# Reading a minibinder interface on a Roadblock/LAMTOR2 domain

The target, a Roadblock/LAMTOR2 domain-containing protein from a Chloroflexota bacterium: MTTKLTELLRTFQASTPGVLGAGVISADGFAIASELPQSVEERRVAAMAAAMLALGEQTTTEFEHGRLKRVFIEGTDGYTIIMSVGTEAVLSVVARKDAKLGLVFLQMERTAQALREAMA

The starting 65-residue minibinder: MSEREKAFARIVEELKELKNSDDPNDKKVYPDAFRAVMEFGPDGPPDNDEEKEKYNKRIREALAE

This is the structural model for those sequences.
């Protein structure tokens, strides 16, 4: 399973220019699989992704927006995007500012579905 | 070819593959992938409705072949 998840992340990154890293993160804040640059610490990325998931779910609950679908963070020099994978995990992606978001989102939808199947 | 045009070509290719696939997983993915592409374009959220409509028209025409 973990080897397959890592392969799916590698395929995603290879097909999506501008992606700096990706991970499958549990709601508990642990990396199930990751492909991250050496400059970042996996545990910190996982903790941040879990915090974003928790705050996102709290926000959608507070305003009756239903279940969290995605969190999109736009910085001046890059993007962070998380997207649900089933009920217990998220796909977390870090991208450069010059990434083409339509392609990023397209490939994230494909990858999230493949991850759901692999984890089912 | 510009990076934007390369991304557009890739988007069209990928959407066509999903649209025409017999794989149940691809059928599940296509509506959400299409919606994301139409909403965000190749360069992120469009600045105005005119640019969004122009981009959306290009996508629809490319998918119609």
């Amino acid at each position: 399973m973990t080897t397959k998840l890592t392969e799916l992340l590698r395929t995603f990154q290879a097909s999506t220019p501008g992606v700096l890293g990706a991970g499958v993160i549990s709601a508990d804040g642990f990396a199930i699989a990751s492909e991250l640059p050496q400059s970042v610490e996996e545990r910190r990325v996982a903790a941040m992704a879990a915090a974003m998931l928790a705050l996102g779910e709290q926000t959608t609950t507070e305003f009756e927006h239903g279940r969290l679908k995605r969190v999109f963070i736009e910085g001046t020099d890059g993007y962070t995007i998380i997207m649900s994978v089933g009920t217990e995990a998220v796909l977390s992606v870090v991208a450069r500012k010059d990434a083409k978001l339509g392609l990023v989102f397209l490939q994230m939808e494909r990858t999230a579905q493949a991850l759901r199947e692999a984890m089912a | 070819m510009s990076e934007r045009e390369k991304a557009f070509a890739r988007i069209v290719e990928e959407l066509k593959e999903l649209k025409n696939s017999d794989d149940p997983n691809d059928k599940k993915v296509y509506p959400d992938a299409f919606r994301a592409v139409m909403e965000f374009g190749p360069d992120g959220p469009p600045d105005n409705d005119e640019e969004k409509e122009k981009y959306n028209k290009r996508i629809r025409e490319a998918l119609a072949e």

The site centres on a target helix carrying hydrophobic L103, F105 and L106, followed by polar Q107, E109, R110 and Q113. A loop containing K100 and several strands lie nearby. The binder meets this surface with two helices and the loop after them.

Every structure and binding effect here is computed, and nothing has been measured. Each step mutates the binder and is compared with the baseline, the best design so far.

## Step 1

What do R10M, L18P, G41A and P42A do together?

Prediction: binding is far weaker, with no reliable pose. In the baseline, R10 and L18 rest on target L103 and R110, while G41 and P42 form backbone hydrogen bonds with G102 and L101. Proline may disrupt the first helix, but the mutations cannot be judged separately.

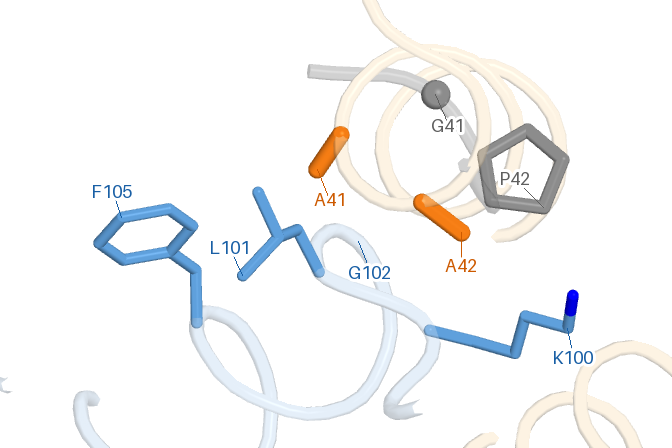
G41A and P42A overlaid on the earlier pose near target K100, L101, G102 and F105, with old side chains gray, new ones orange and target residues blue. The close-ups each come from a single predicted structure, whose polar contacts are dashed; the text follows the consensus of the predictions, so the two can differ.

## Step 2

How does reversing a charge with R35E affect binding?

Prediction: binding strengthens. R35, in the second helix, sits near the similarly positive target K69, and glutamate forms a salt bridge there instead. Replacing repulsion with attraction is the likely benefit. R35E joins the baseline.

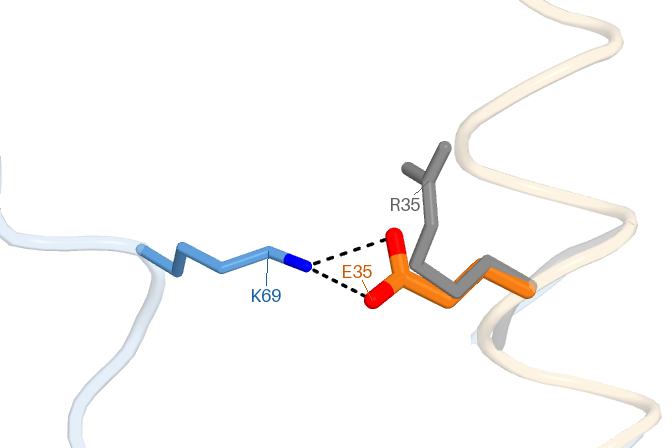
R35E beside target K69.

## Step 3

What happens when D43E lengthens an acidic side chain in the loop?

Prediction: binding weakens sharply, and no dependable pose emerges. D43 forms a salt bridge with target K100. Glutamate keeps the charge, so this position seems to depend on aspartate's precise reach or its effect on loop shape.

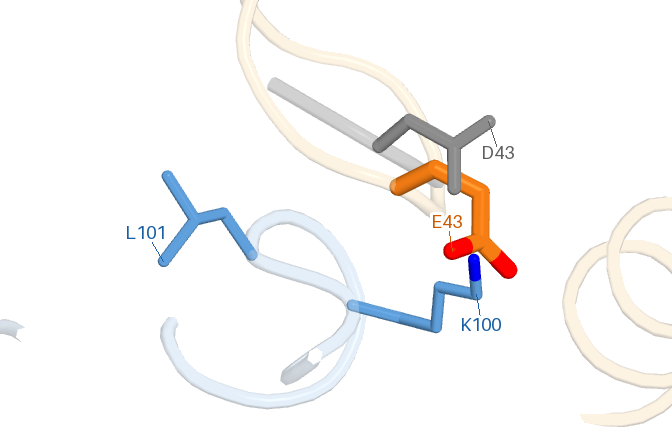
D43E overlaid on the earlier pose near target K100 and L101.

## Step 4

How does the pair R10Q and P42V fare?

Prediction: binding is about the same. Like arginine, Q10 hydrogen-bonds to the target's S15 backbone and lies against L103. V42 keeps the backbone bond to L101, adds one to G102 and touches K100. The additions bring no clear gain, and the baseline stays.

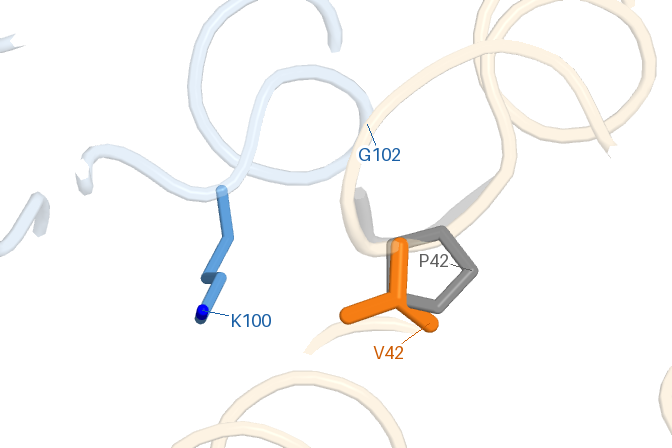
P42V with target K100 and G102.

## Step 5

What follows from R10E, V29L, F34L and D43F?

Prediction: much weaker binding, without a trustworthy pose. Baseline V29 nestles against target E109, R110 and Q113, whereas F34 has no steady target contact. Phenylalanine cannot replace D43's salt bridge, a plausible cause, though the other mutations may contribute.

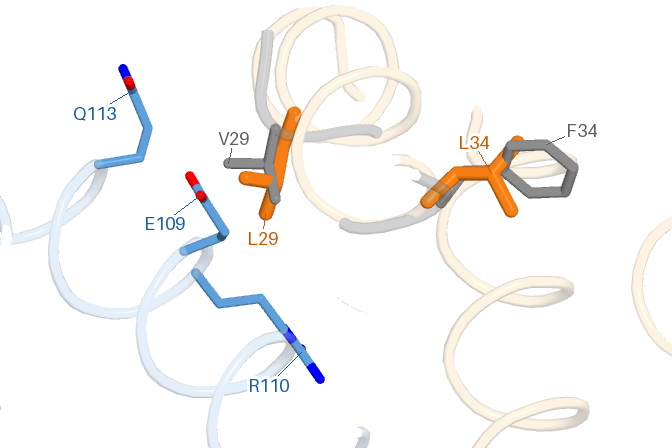
V29L and F34L with target E109, R110 and Q113.

## Step 6

What about R10N, E14H, V29S and G41Q?

Prediction: binding falls steeply, and the pose is uncertain. All these positions touch the target in the baseline. E14, in the first helix, lies on L106, hydrogen-bonds to Q107 and pairs with R110. Histidine lacks its negative charge, but no single cause can be assigned.

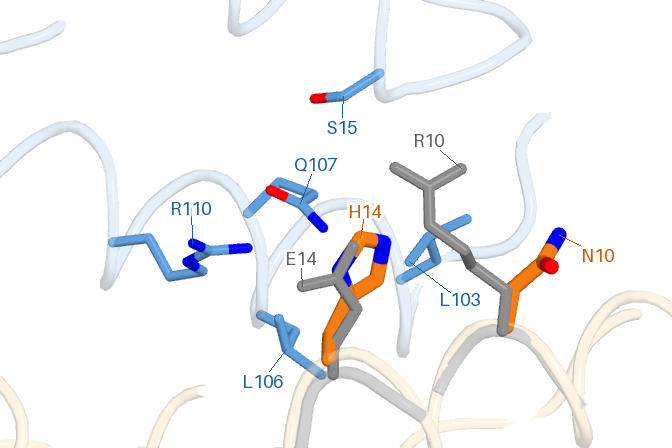
E14H and R10N overlaid on the earlier pose near target S15, L103, L106, Q107 and R110.

## Step 7

Where does R10Q lead when paired with P31A?

Prediction: binding barely changes. Q10 again preserves the contacts with target S15 and L103, and neither residue at position 31 steadily touches the target. Shifts elsewhere, including a salt bridge from binder E17 to target R110, do not displace the baseline.

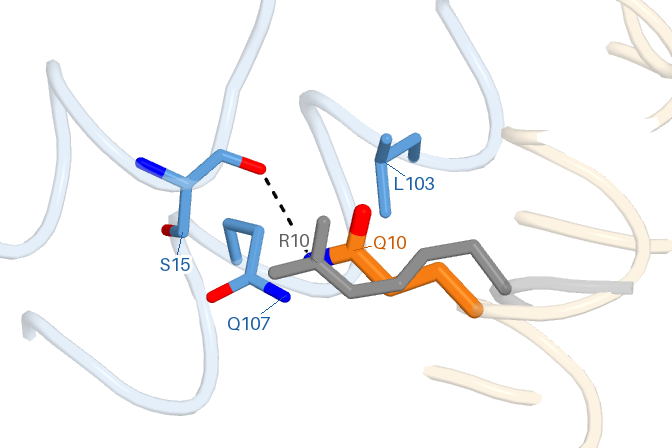
R10Q with target S15, L103 and Q107.

## Step 8

What does P42V do alone?

Prediction: binding holds level. Valine supplies the backbone NH that proline lacks, and the extra bond to target G102 reappears, along with the K100 contact. More contacts need not mean stronger predicted binding. The baseline is unchanged.

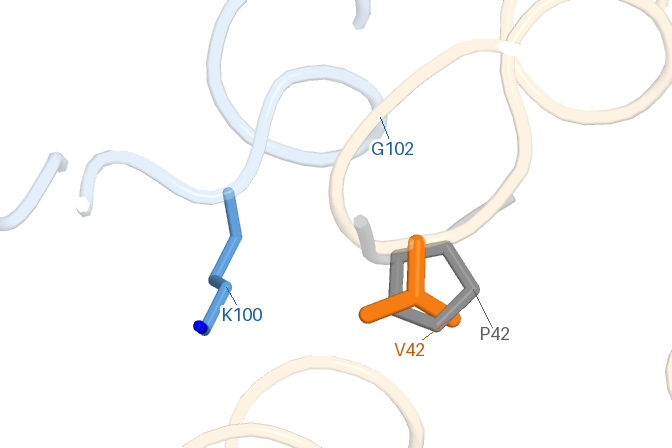
P42V beside target K100 and G102.

## Step 9

How does the design respond to L18Q and D43V?

Prediction: binding is far weaker, with no convincing pose. Position 18 trades the leucine against target R110 for a polar side chain, and position 43 loses the charge that pairs with K100. Either could matter, although step 3 shows that changing D43 alone can suffice.

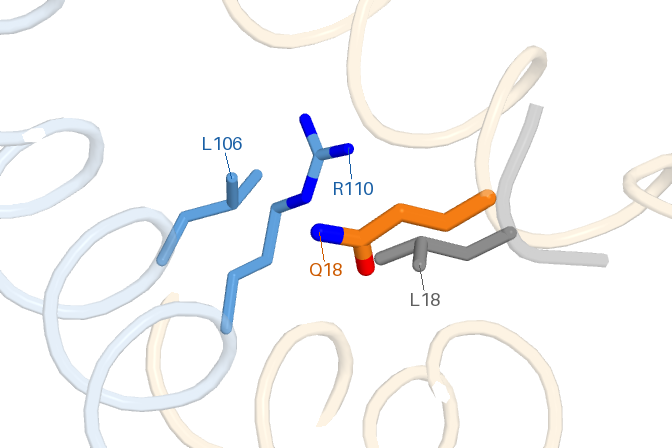
L18Q near target L106 and R110.

## Step 10

What comes of combining P42V with P46N?

Prediction: binding becomes much stronger. V42 bonds to the backbones of target L101 and G102. N46 only grazes Y79 and K97, where proline had no steady contact. Elsewhere, binder F40 gains packing against R70 and F72, and A33 against E109.

Since P42V alone is neutral, P46N makes the difference, at least alongside valine. Perhaps the altered loop lets the binder settle more closely. Both mutations enter the baseline.

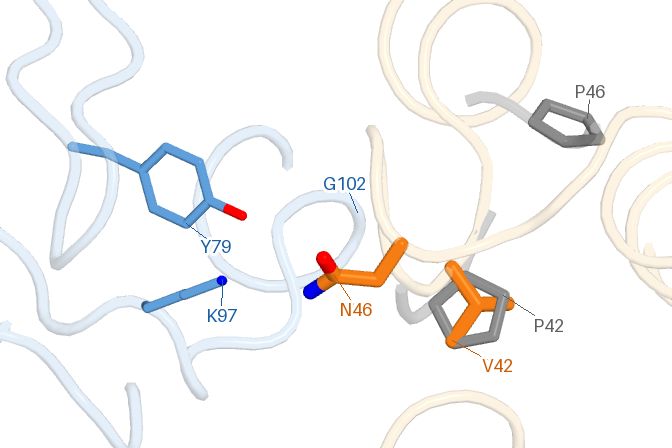
P42V and P46N with target Y79, K97 and G102.

## Step 11

What is the effect of E17D and D43S?

Prediction: a large drop in binding. D17 loses glutamate's faint contact with target R110. S43 merely brushes K100 and L101, with no salt bridge, and binder I11 loses contact with G102. Given the earlier steps, D43S is the likelier cause.

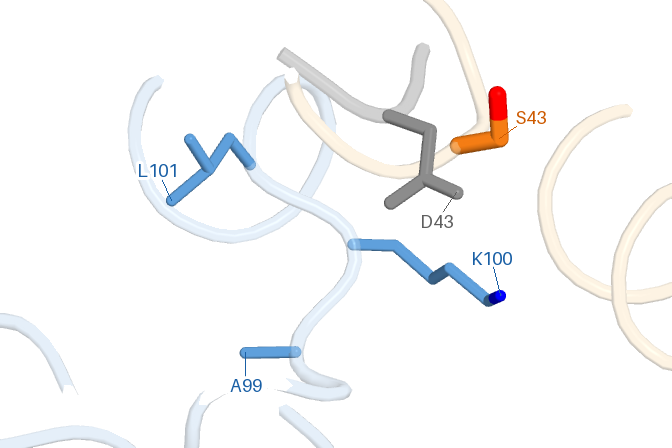
D43S near target A99, K100 and L101.

## Step 12

How do R10H and E35Y compare with the baseline?

Prediction: binding is much weaker. H10 still lies on target L103 but loses the hydrogen bond to S15. Y35 gives up the K69 salt bridge and finds no steady partner. Binder N25 also loses its bond to Q113, so the cost may be spread across the interface.

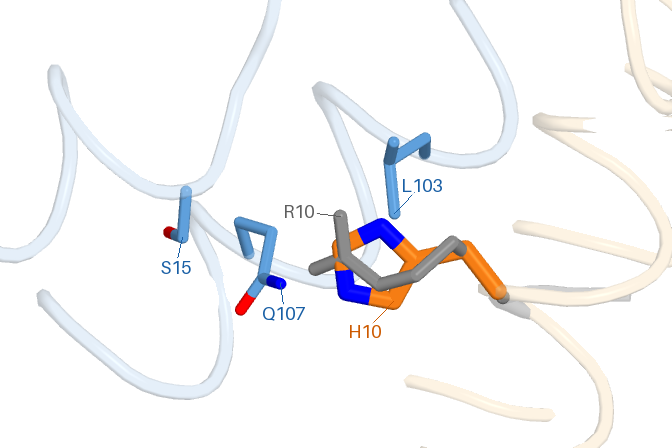
R10H with target S15, L103 and Q107.

## Step 13

What happens when E14W puts an aromatic ring in the first helix?

Prediction: binding weakens. Tryptophan lies across target L106, Q107 and R110, but glutamate's hydrogen bond and salt bridge vanish, as does the bond from binder R10 to S15. Bulk apparently cannot replace these polar interactions.

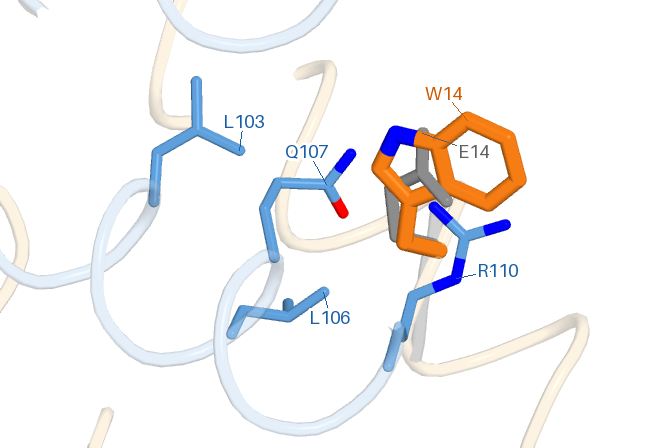
E14W with target L103, L106, Q107 and R110.

## Step 14

Does exchanging positive side chains with K28R matter?

Prediction: binding is essentially unchanged. Lysine and arginine both only skim target Q113 from the second helix, so little seems to depend on the choice. The baseline keeps K28.

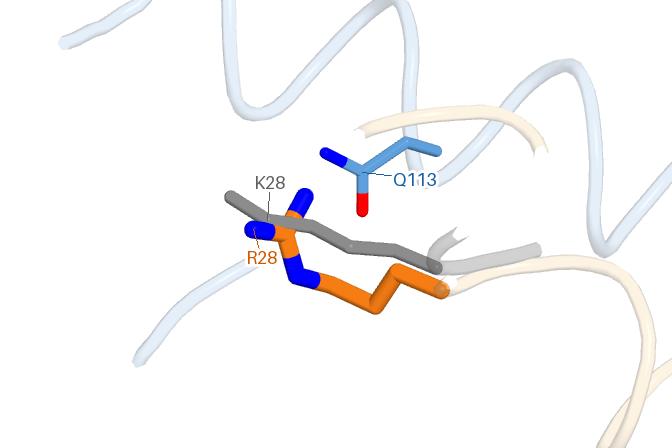
K28R near target Q113.

## Step 15

What do E3D, E14Y, N25K and D43Q produce?

Prediction: far weaker binding and no reliable pose. Baseline E3 hardly reaches target K100, while N25 hydrogen-bonds to Q113. The mutations at 14 and 43 remove the acids that pair with R110 and K100, a likely explanation that this combination cannot isolate.

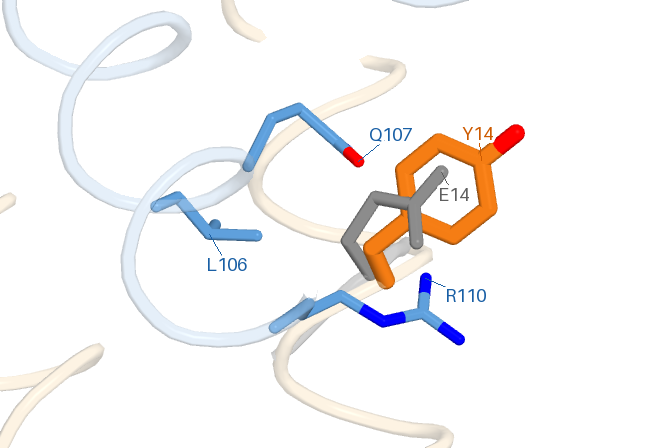
E14Y overlaid on the earlier pose near target L106, Q107 and R110.

## Step 16

How does the set D23S, A36L, N46L and D47E perform?

Prediction: binding drops substantially. In the second helix, L36 extends alanine's contact with target F105 to R70 and E109, while the E35 salt bridge and F40's contact with R70 disappear. L46 loses asparagine's light touch on Y79 and K97. Positions 23 and 47 have no steady target contact before or after. The contacts leave the cause unclear.

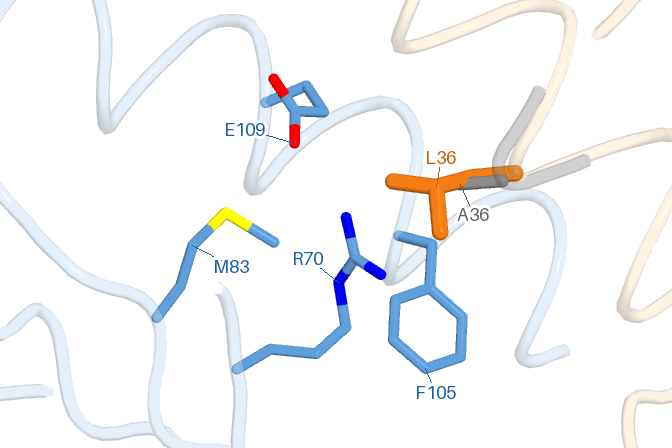
A36L with target R70, M83, F105 and E109.

## Step 17

And what if A36L comes with A9E, R10Q and D32N?

Prediction: binding is stronger. L36 again reaches target R70, F105 and E109. N32 stays against E109 without aspartate's like charge, plausibly easing repulsion. Q10 retains arginine's contacts, E9 has no steady partner, and binder A33 gains contact with L106.

The E35 salt bridge and the F40 contact with R70 vanish here too, so those losses alone are unlikely to explain step 16. All four mutations enter the baseline, with none individually credited.

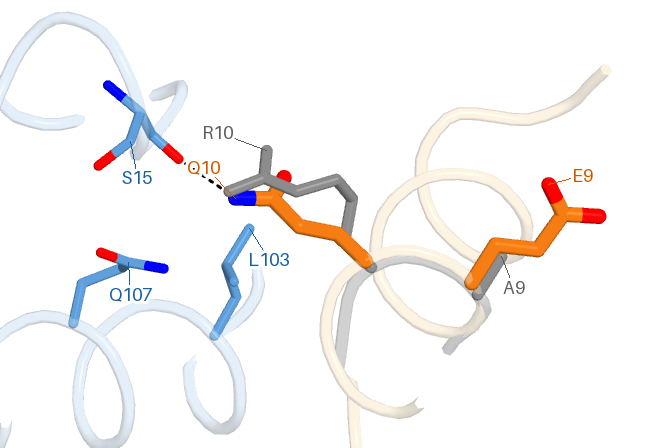
R10Q and A9E with target S15, L103 and Q107.

## Step 18

What do L18Y and N25L change?

Prediction: binding weakens greatly. Y18 rests on target R110 as leucine does. L25 touches Q113, A114 and E117 but cannot make asparagine's hydrogen bonds to Q113 and E117. Binder E14 also loses its salt bridge with R110. These polar losses probably matter, though either mutation could be responsible.

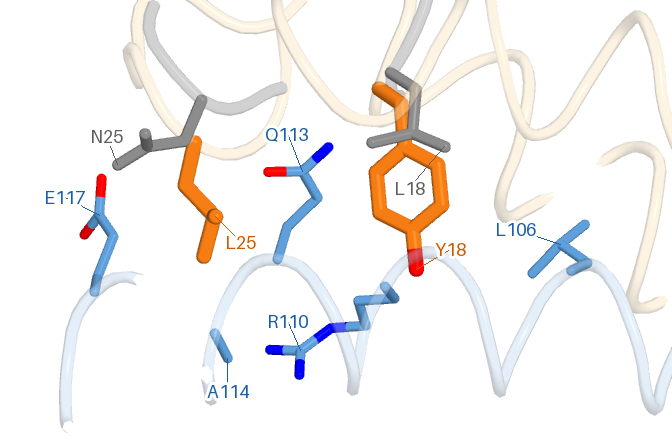
N25L and L18Y with target L106, R110, Q113, A114 and E117.

## The resulting design

The best design comes from step 17 and carries A9E, R10Q, D32N, R35E, A36L, P42V and P46N. Its predicted binding is far stronger than the starting design's, and its interface is modelled with confidence.

Its sequence: MSEREKAFEQIVEELKELKNSDDPNDKKVYPNAFELVMEFGVDGPNDNDEEKEKYNKRIREALAE

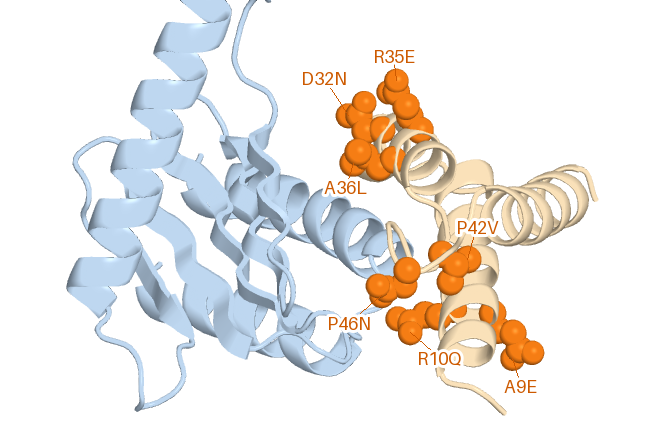
The whole final complex, with the target pale blue, the binder pale orange and side chains that differ from the start as orange spheres.

## What this target wants

The predictions favor a hydrophobic centre, with binder I11, L15, A33 and V37 around target L106, and L36 and F40 on F105. Several of these are never mutated, so their role is inferred from contacts.

Around that centre, they favor specific polar partners: aspartate at 43 for target K100, glutamate at 14 for Q107 and R110, and asparagine at 25 for Q113 and E117. At position 10, arginine and glutamine both reach the S15 backbone. In the loop, they favor V42 with N46, allowing backbone bonds from G41 and V42 to target L101 and G102, and from N46 a hydrogen bond to the K97 backbone.

They argue against a positive residue at 35 beside target K69 and, less certainly, an acid at 32 beside E109. Avoid trading polar partners for bulk, and above all keep D43: every variant replacing it has far weaker predicted binding, even when the charge is preserved.